The target is MlaB, the STAS-domain component of the Mla lipid asymmetry transporter, from Marinospirillum: MKARLSSLALATWKLSGEVDRDQAAALVAALEIRTGENPCVDLLEASGGAALLLVLLSWYRECENRGVKLTLTNPSEQLMKVAELSDLHQLLPFTRQTAAG

The starting binder is a 78-residue minibinder: MSLEEVKEKIEETKERLEFLRELASEHKEQLKELIEEGADPKLIDAEKEFIEIVSDSIERAEKLLKELEELKKELESS

Predicted structure:
């Protein structure tokens, strides 16, 4: 299933489906980052490895450039493995709020 | 660290280096393709930063591997 970014509420998003390289440019552009709003993206139904990490890195830097805080929830085990091997897990704002319980 | 722990860490670091070097190589090739295609600058910039982060990780892992191999040599000489 191709990846899709959906707005669930103000500054609350869900990424679902498989992120591949053909979709990365569209996904990079799809996150609407507004001044004063801290985006939260739920990754529970998202899959992908390095291509997904590229999208997340682009979103993170755009948020940093605009002075807002990105939060990434429910990253998959596969995504976290690639992030940890490449040292991106400490840079990217992954949170385990639903997994930390 | 015990000699056994040092040996295990050496193998882990070698495996991580192999993964990182392949990842860096693949993404350097991808960056060239994105530039040739005139892709979205945000994606190109993300690819450049990803390569930089992975390259820095390679350098740190190479330094760690040298330190671990020196420690292993010292422990085996005792």
């Amino acid at each position: 299933m191709k990846a899709r970014l959906s707005s669930l509420a103000l500054a609350t998003w869900k990424l679902s489906g498989e992120v591949d390289r053909d979709q990365a440019a569209a996904l990079v552009a799809a996150l609407e980052i507004r001044t004063g709003e801290n985006p939260c993206v739920d990754l529970l139904e998202a899959s992908g490895g390095a291509a997904l990490l590229l999208v997340l890195l682009s979103w993170y830097r755009e948020c940093e450039n605009r002075g807002v805080k990105l939060t990434l929830t429910n990253p998959s085990e596969q995504l976290m493995k690639v992030a940890e091997l490449s040292d991106l897990h400490q840079l990217l704002p992954f949170t385990r709020q639903t997994a930390a319980g | 660290m015990s000699l056994e722990e040092v040996k295990e860490k050496i193998e882990e670091t070698k495996e991580r280096l192999e993964f990182l070097r392949e990842l860096a190589s693949e993404h350097k090739e991808q960056l060239k393709e994105l530039i040739e295609e005139g892709a979205d600058p945000k994606l190109i910039d993300a690819e450049k930063e990803f390569i930089e982060i992975v390259s820095d990780s390679i350098e740190r892992a190479e330094k760690l591997l040298k330190e671990l191999e020196e420690l292993k040599k010292e422990l085996e000489s005792s």

The site is mostly helical. On the target, it includes a largely nonpolar patch (A50, L53, L54, L57, L88), the stretch from L85 to D87, and the charged R21, R61 and E62. Two binder helices face it. All structures and binding changes here are computed by a prediction model, not measured.

Were the binder to carry Q30D, how would it fare against the starting design?

Result: Likely on par. Q30, on the binder's first helix, rests against the target's R21. Aspartate keeps that contact and adds a salt bridge, perhaps too exposed to water to gain much. The start remains the current lead.

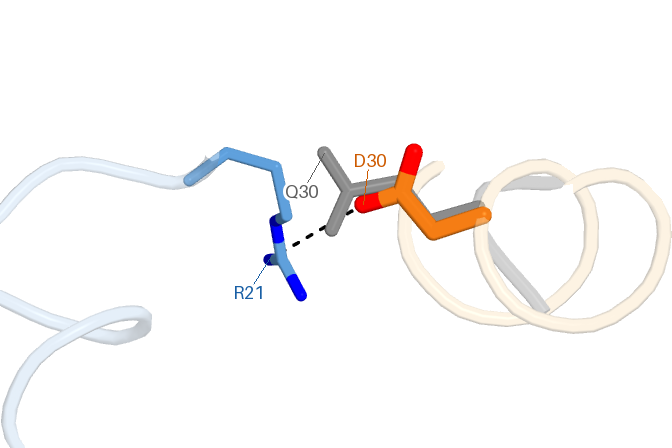
Q30D beside the target's R21, with the old side chain gray, the new one orange and target residues blue. Dashes in these pictures mark polar contacts in a single prediction; the discussion ignores those that don't recur across predictions.

Does R60K help or harm predicted binding?

Result: Neither, really. R60, on the binder's second helix, forms a salt bridge with the target's D87, whereas lysine makes no lasting contact. This particular bridge appears dispensable.

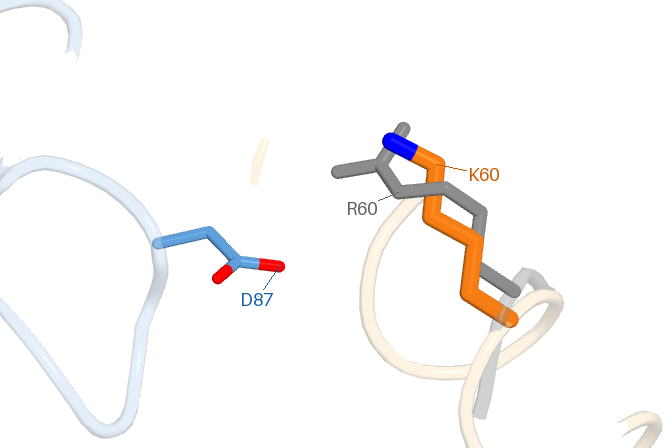
R60K with the target's D87.

Is S57D predicted to strengthen or weaken binding?

Result: Predicted to weaken it greatly. The binder's S57, on the second helix, hydrogen-bonds to the target's D87 and the backbone of S86. With aspartate, the model cannot place the binder reliably. Replacing a hydrogen-bond donor with a negative charge beside D87 is a plausible cause.

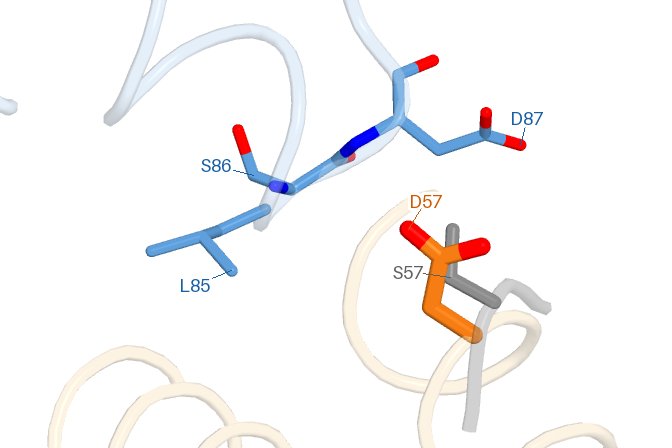
S57D with the target's L85, S86 and D87.

How does computed binding shift, if at all, with L43V?

Result: It shifts downward. The binder's L43, on the second helix, lies against the target's A24 and A25. Valine touches A25 and V28 instead. Its shorter reach may cover this surface less well, and its branching suits a helix less.

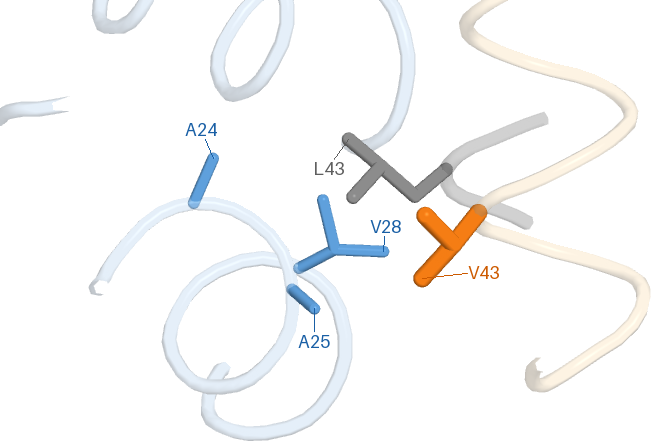
L43V with the target's A24, A25 and V28.

Is the R16N candidate expected to hold the target as well as the current lead?

Result: No, it is expected to hold less well. R16, on the binder's first helix, leans on the target's L85, hydrogen-bonds to its backbone and forms a salt bridge with D87. Short, neutral asparagine still touches L85 but loses both polar interactions, which probably explains the drop.

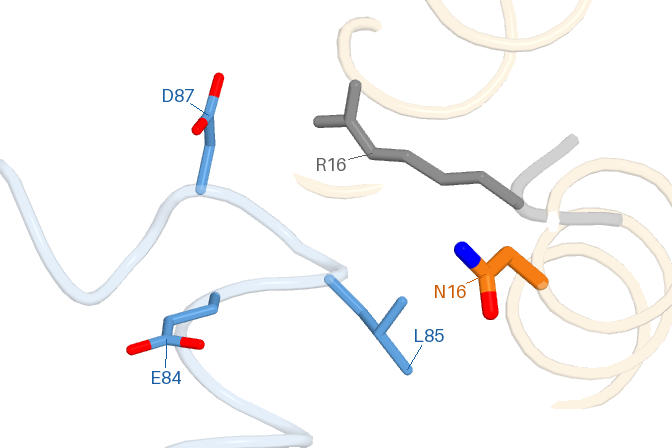
R16N with the target's E84, L85 and D87.

How would a binder carrying L34A compare with the current lead?

Result: Likely better. Neither leucine nor alanine at this first-helix position keeps a contact with the target, though the binder's A46 now meets the target's L54. Removing bulk may let the helices settle differently, but that explanation is tentative. L34A is carried forward in the current lead.

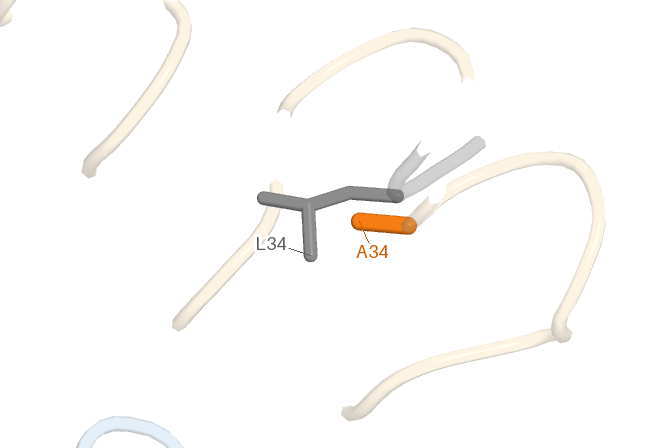
L34A, with no target residue close enough to be drawn.

Is R16Q expected to help or harm binding?

Result: It is expected to harm it. Glutamine preserves both the contact with the target's L85 and the hydrogen bond to its backbone, yet lacks the salt bridge to D87. Asparagine also loses that bridge, so arginine's charge seems to be what matters here.

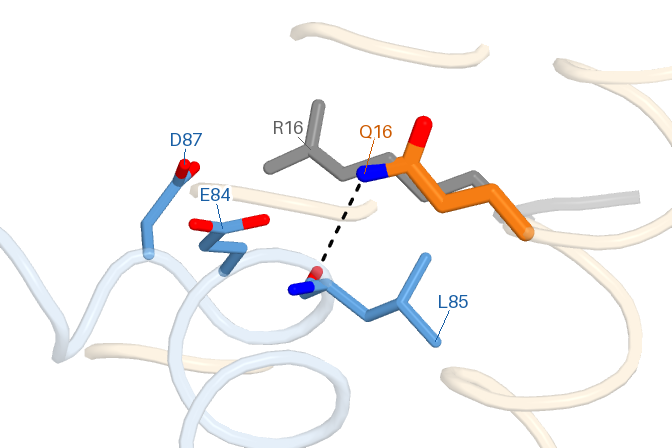
R16Q with the target's E84, L85 and D87.

Would E49D strengthen or weaken the modelled interaction?

Result: Neither; predicted binding stays about the same. E49, on the binder's second helix, touches the target's L57 and pairs with R61. Aspartate does both and also nestles against R61, so the shorter acid seems sufficient. Elsewhere, the binder's H27 loses the target's A50, and its L43 loses L54. The mutation is not kept.

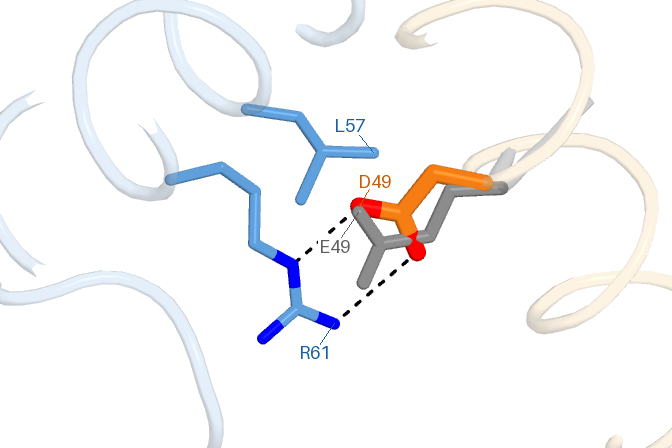
E49D with the target's L57 and R61.

Which way, if any, does L23Y move predicted binding?

Result: Sharply downward. The binder's L23, on the first helix, only grazes the target's A50 and S86. Tyrosine presses against both, while the salt bridge from the binder's E33 to the target's R21 disappears. The ring may be too bulky for this space, pushing the helix out of position.

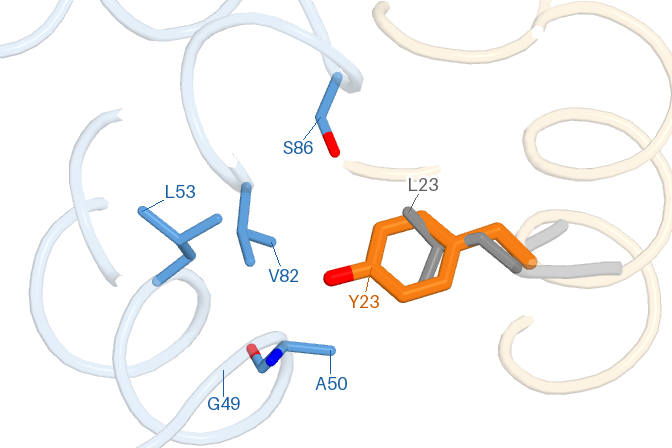
L23Y with the target's G49, A50, L53, V82 and S86.

Does the L43Y candidate hold on as well as before in the model?

Result: Yes, about as well. In the current lead, the binder's L43 touches the target's A25 and L54. Tyrosine keeps these and reaches A24 and V28 too. Together with valine, this suggests that the position needs some length, but extra bulk earns nothing. Leucine stays.

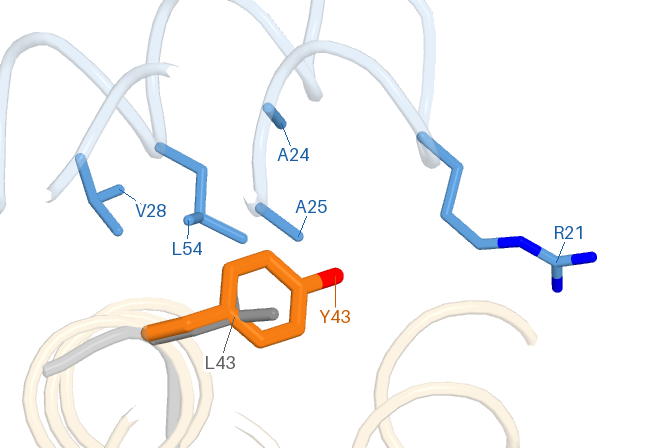
L43Y with the target's R21, A24, A25, V28 and L54.

With E47P, how would the binder fare against the current lead?

Result: Likely far worse. The binder's E47 sits against the target's L54, and with proline the model finds no convincing bound arrangement. Proline cannot donate a backbone hydrogen bond, so it probably distorts the second helix in the middle of the interface.

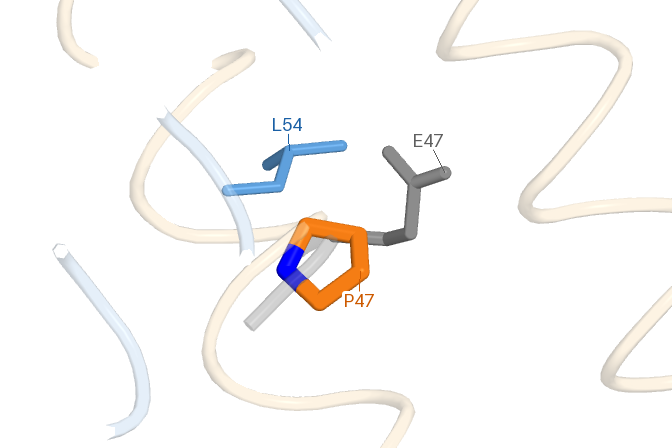
E47P with the target's L54.

Does F19Y help or harm binding in the prediction?

Result: Neither to any real degree. F19, on the binder's first helix, covers the target's V82 and L85, while tyrosine keeps only L85. The binder's K42 moves against the target's E62, and its H27 leaves A50. The added hydroxyl seems tolerated, but phenylalanine stays.

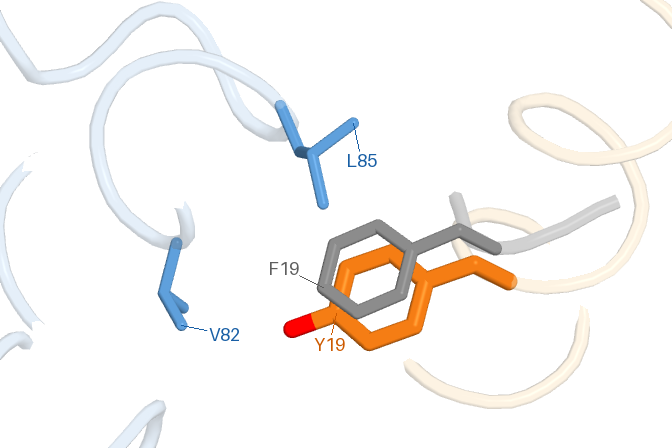
F19Y with the target's V82 and L85.

Is K42E predicted to make binding stronger or weaker?

Result: Much weaker, by prediction. In the current lead, K42 on the second helix lies along the target's V28 and forms a salt bridge with E62. Glutamate loses both and merely brushes S58 and N65, while the binder's A46 parts from the target's L54. Repulsion from E62 is a likely reason.

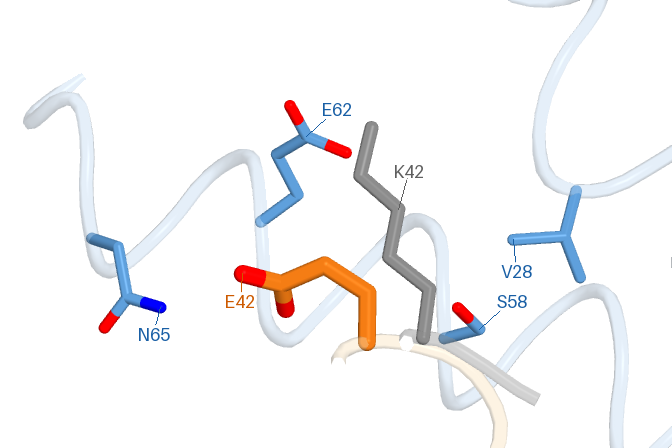
K42E with the target's V28, S58, E62 and N65.

What shift, if any, does E47D bring to computed binding?

Result: A downward one. Both acids touch the target's L54, so the contacts do not explain it. Aspartate favors helices less than glutamate does, and with the proline result this hints that the position needs a good helix former.

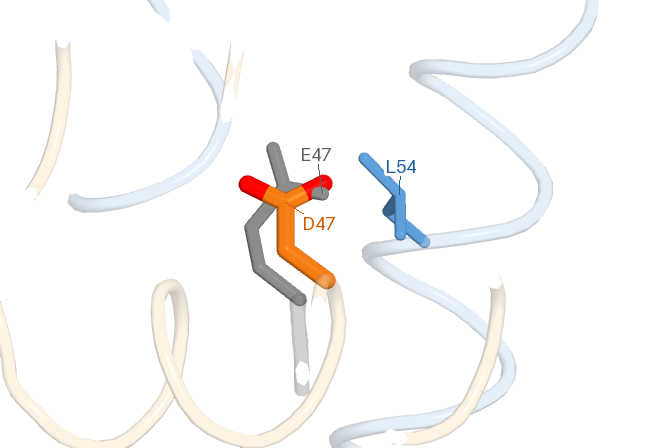
E47D with the target's L54.

Is the H27R candidate predicted to grip the target as well as the current lead?

Result: Yes, and the predicted grip is better. Histidine and arginine at this first-helix position both rest on the target's A50, but the binder's Q30 now hydrogen-bonds to the target's R21. The long, flexible arginine may let the helix sit more favorably, an indirect effect. H27R joins L34A in the current lead.

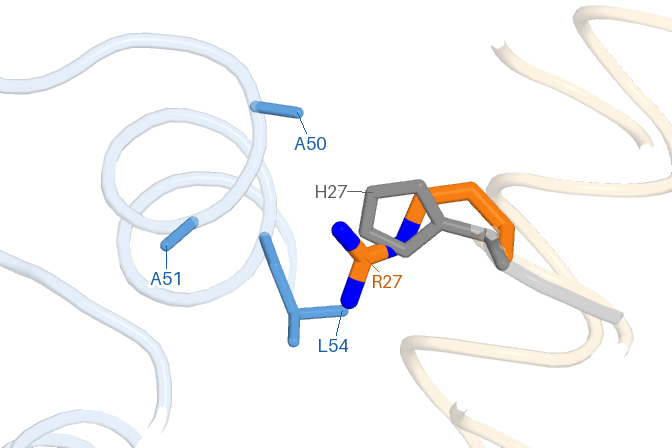
H27R with the target's A50, A51 and L54.

Were this new lead to carry E49D, how would it fare?

Result: Likely on par. Aspartate keeps the salt bridge to the target's R61 and the contact with L57, though it lies less closely along R61. The binder's I53 also reaches L57. Either acid seems to serve in both backgrounds, and glutamate stays.

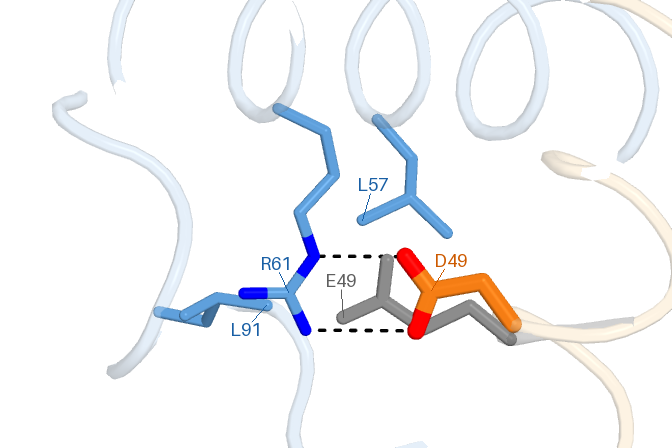
E49D with the target's L57, R61 and L91.

The best design carries H27R and L34A. It has a confidently modelled interface and is predicted to bind far better than the start: MSLEEVKEKIEETKERLEFLRELASERKEQLKEAIEEGADPKLIDAEKEFIEIVSDSIERAEKLLKELEELKKELESS

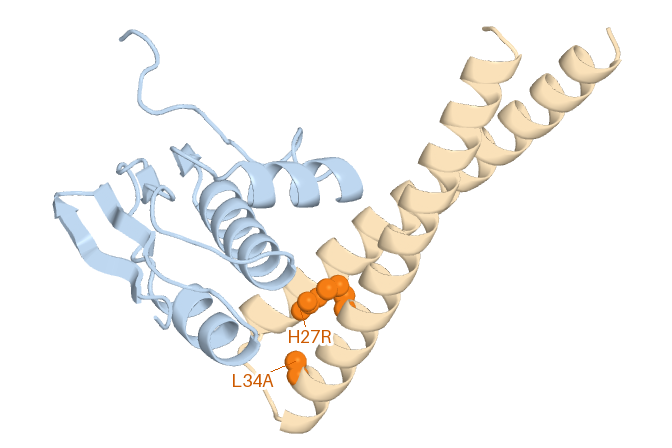
The final complex, with the target pale blue, the binder pale orange and the changed side chains as orange spheres.

The predictions favor a binder that complements this target's charges. At its D87, they favor arginine at binder position 16 and a small hydrogen-bond donor at 57, while the bridge from 60 seems optional. The target's E62 suits a positive residue at 42, and its R61 accepts either acid at 49.

The binder's F50 and I53 cover the nonpolar patch, although neither is tested by mutation. Around them, the predictions favor leucine or tyrosine at 43, glutamate at 47 and arginine at 27, and accept phenylalanine or tyrosine at 19. They also favor alanine at 34, which has no steady contact with the target.

They disfavor acids at 42 or 57, neutral amides at 16, tyrosine at 23, valine at 43, and proline or aspartate at 47. Extra contacts alone do not ensure better predicted binding.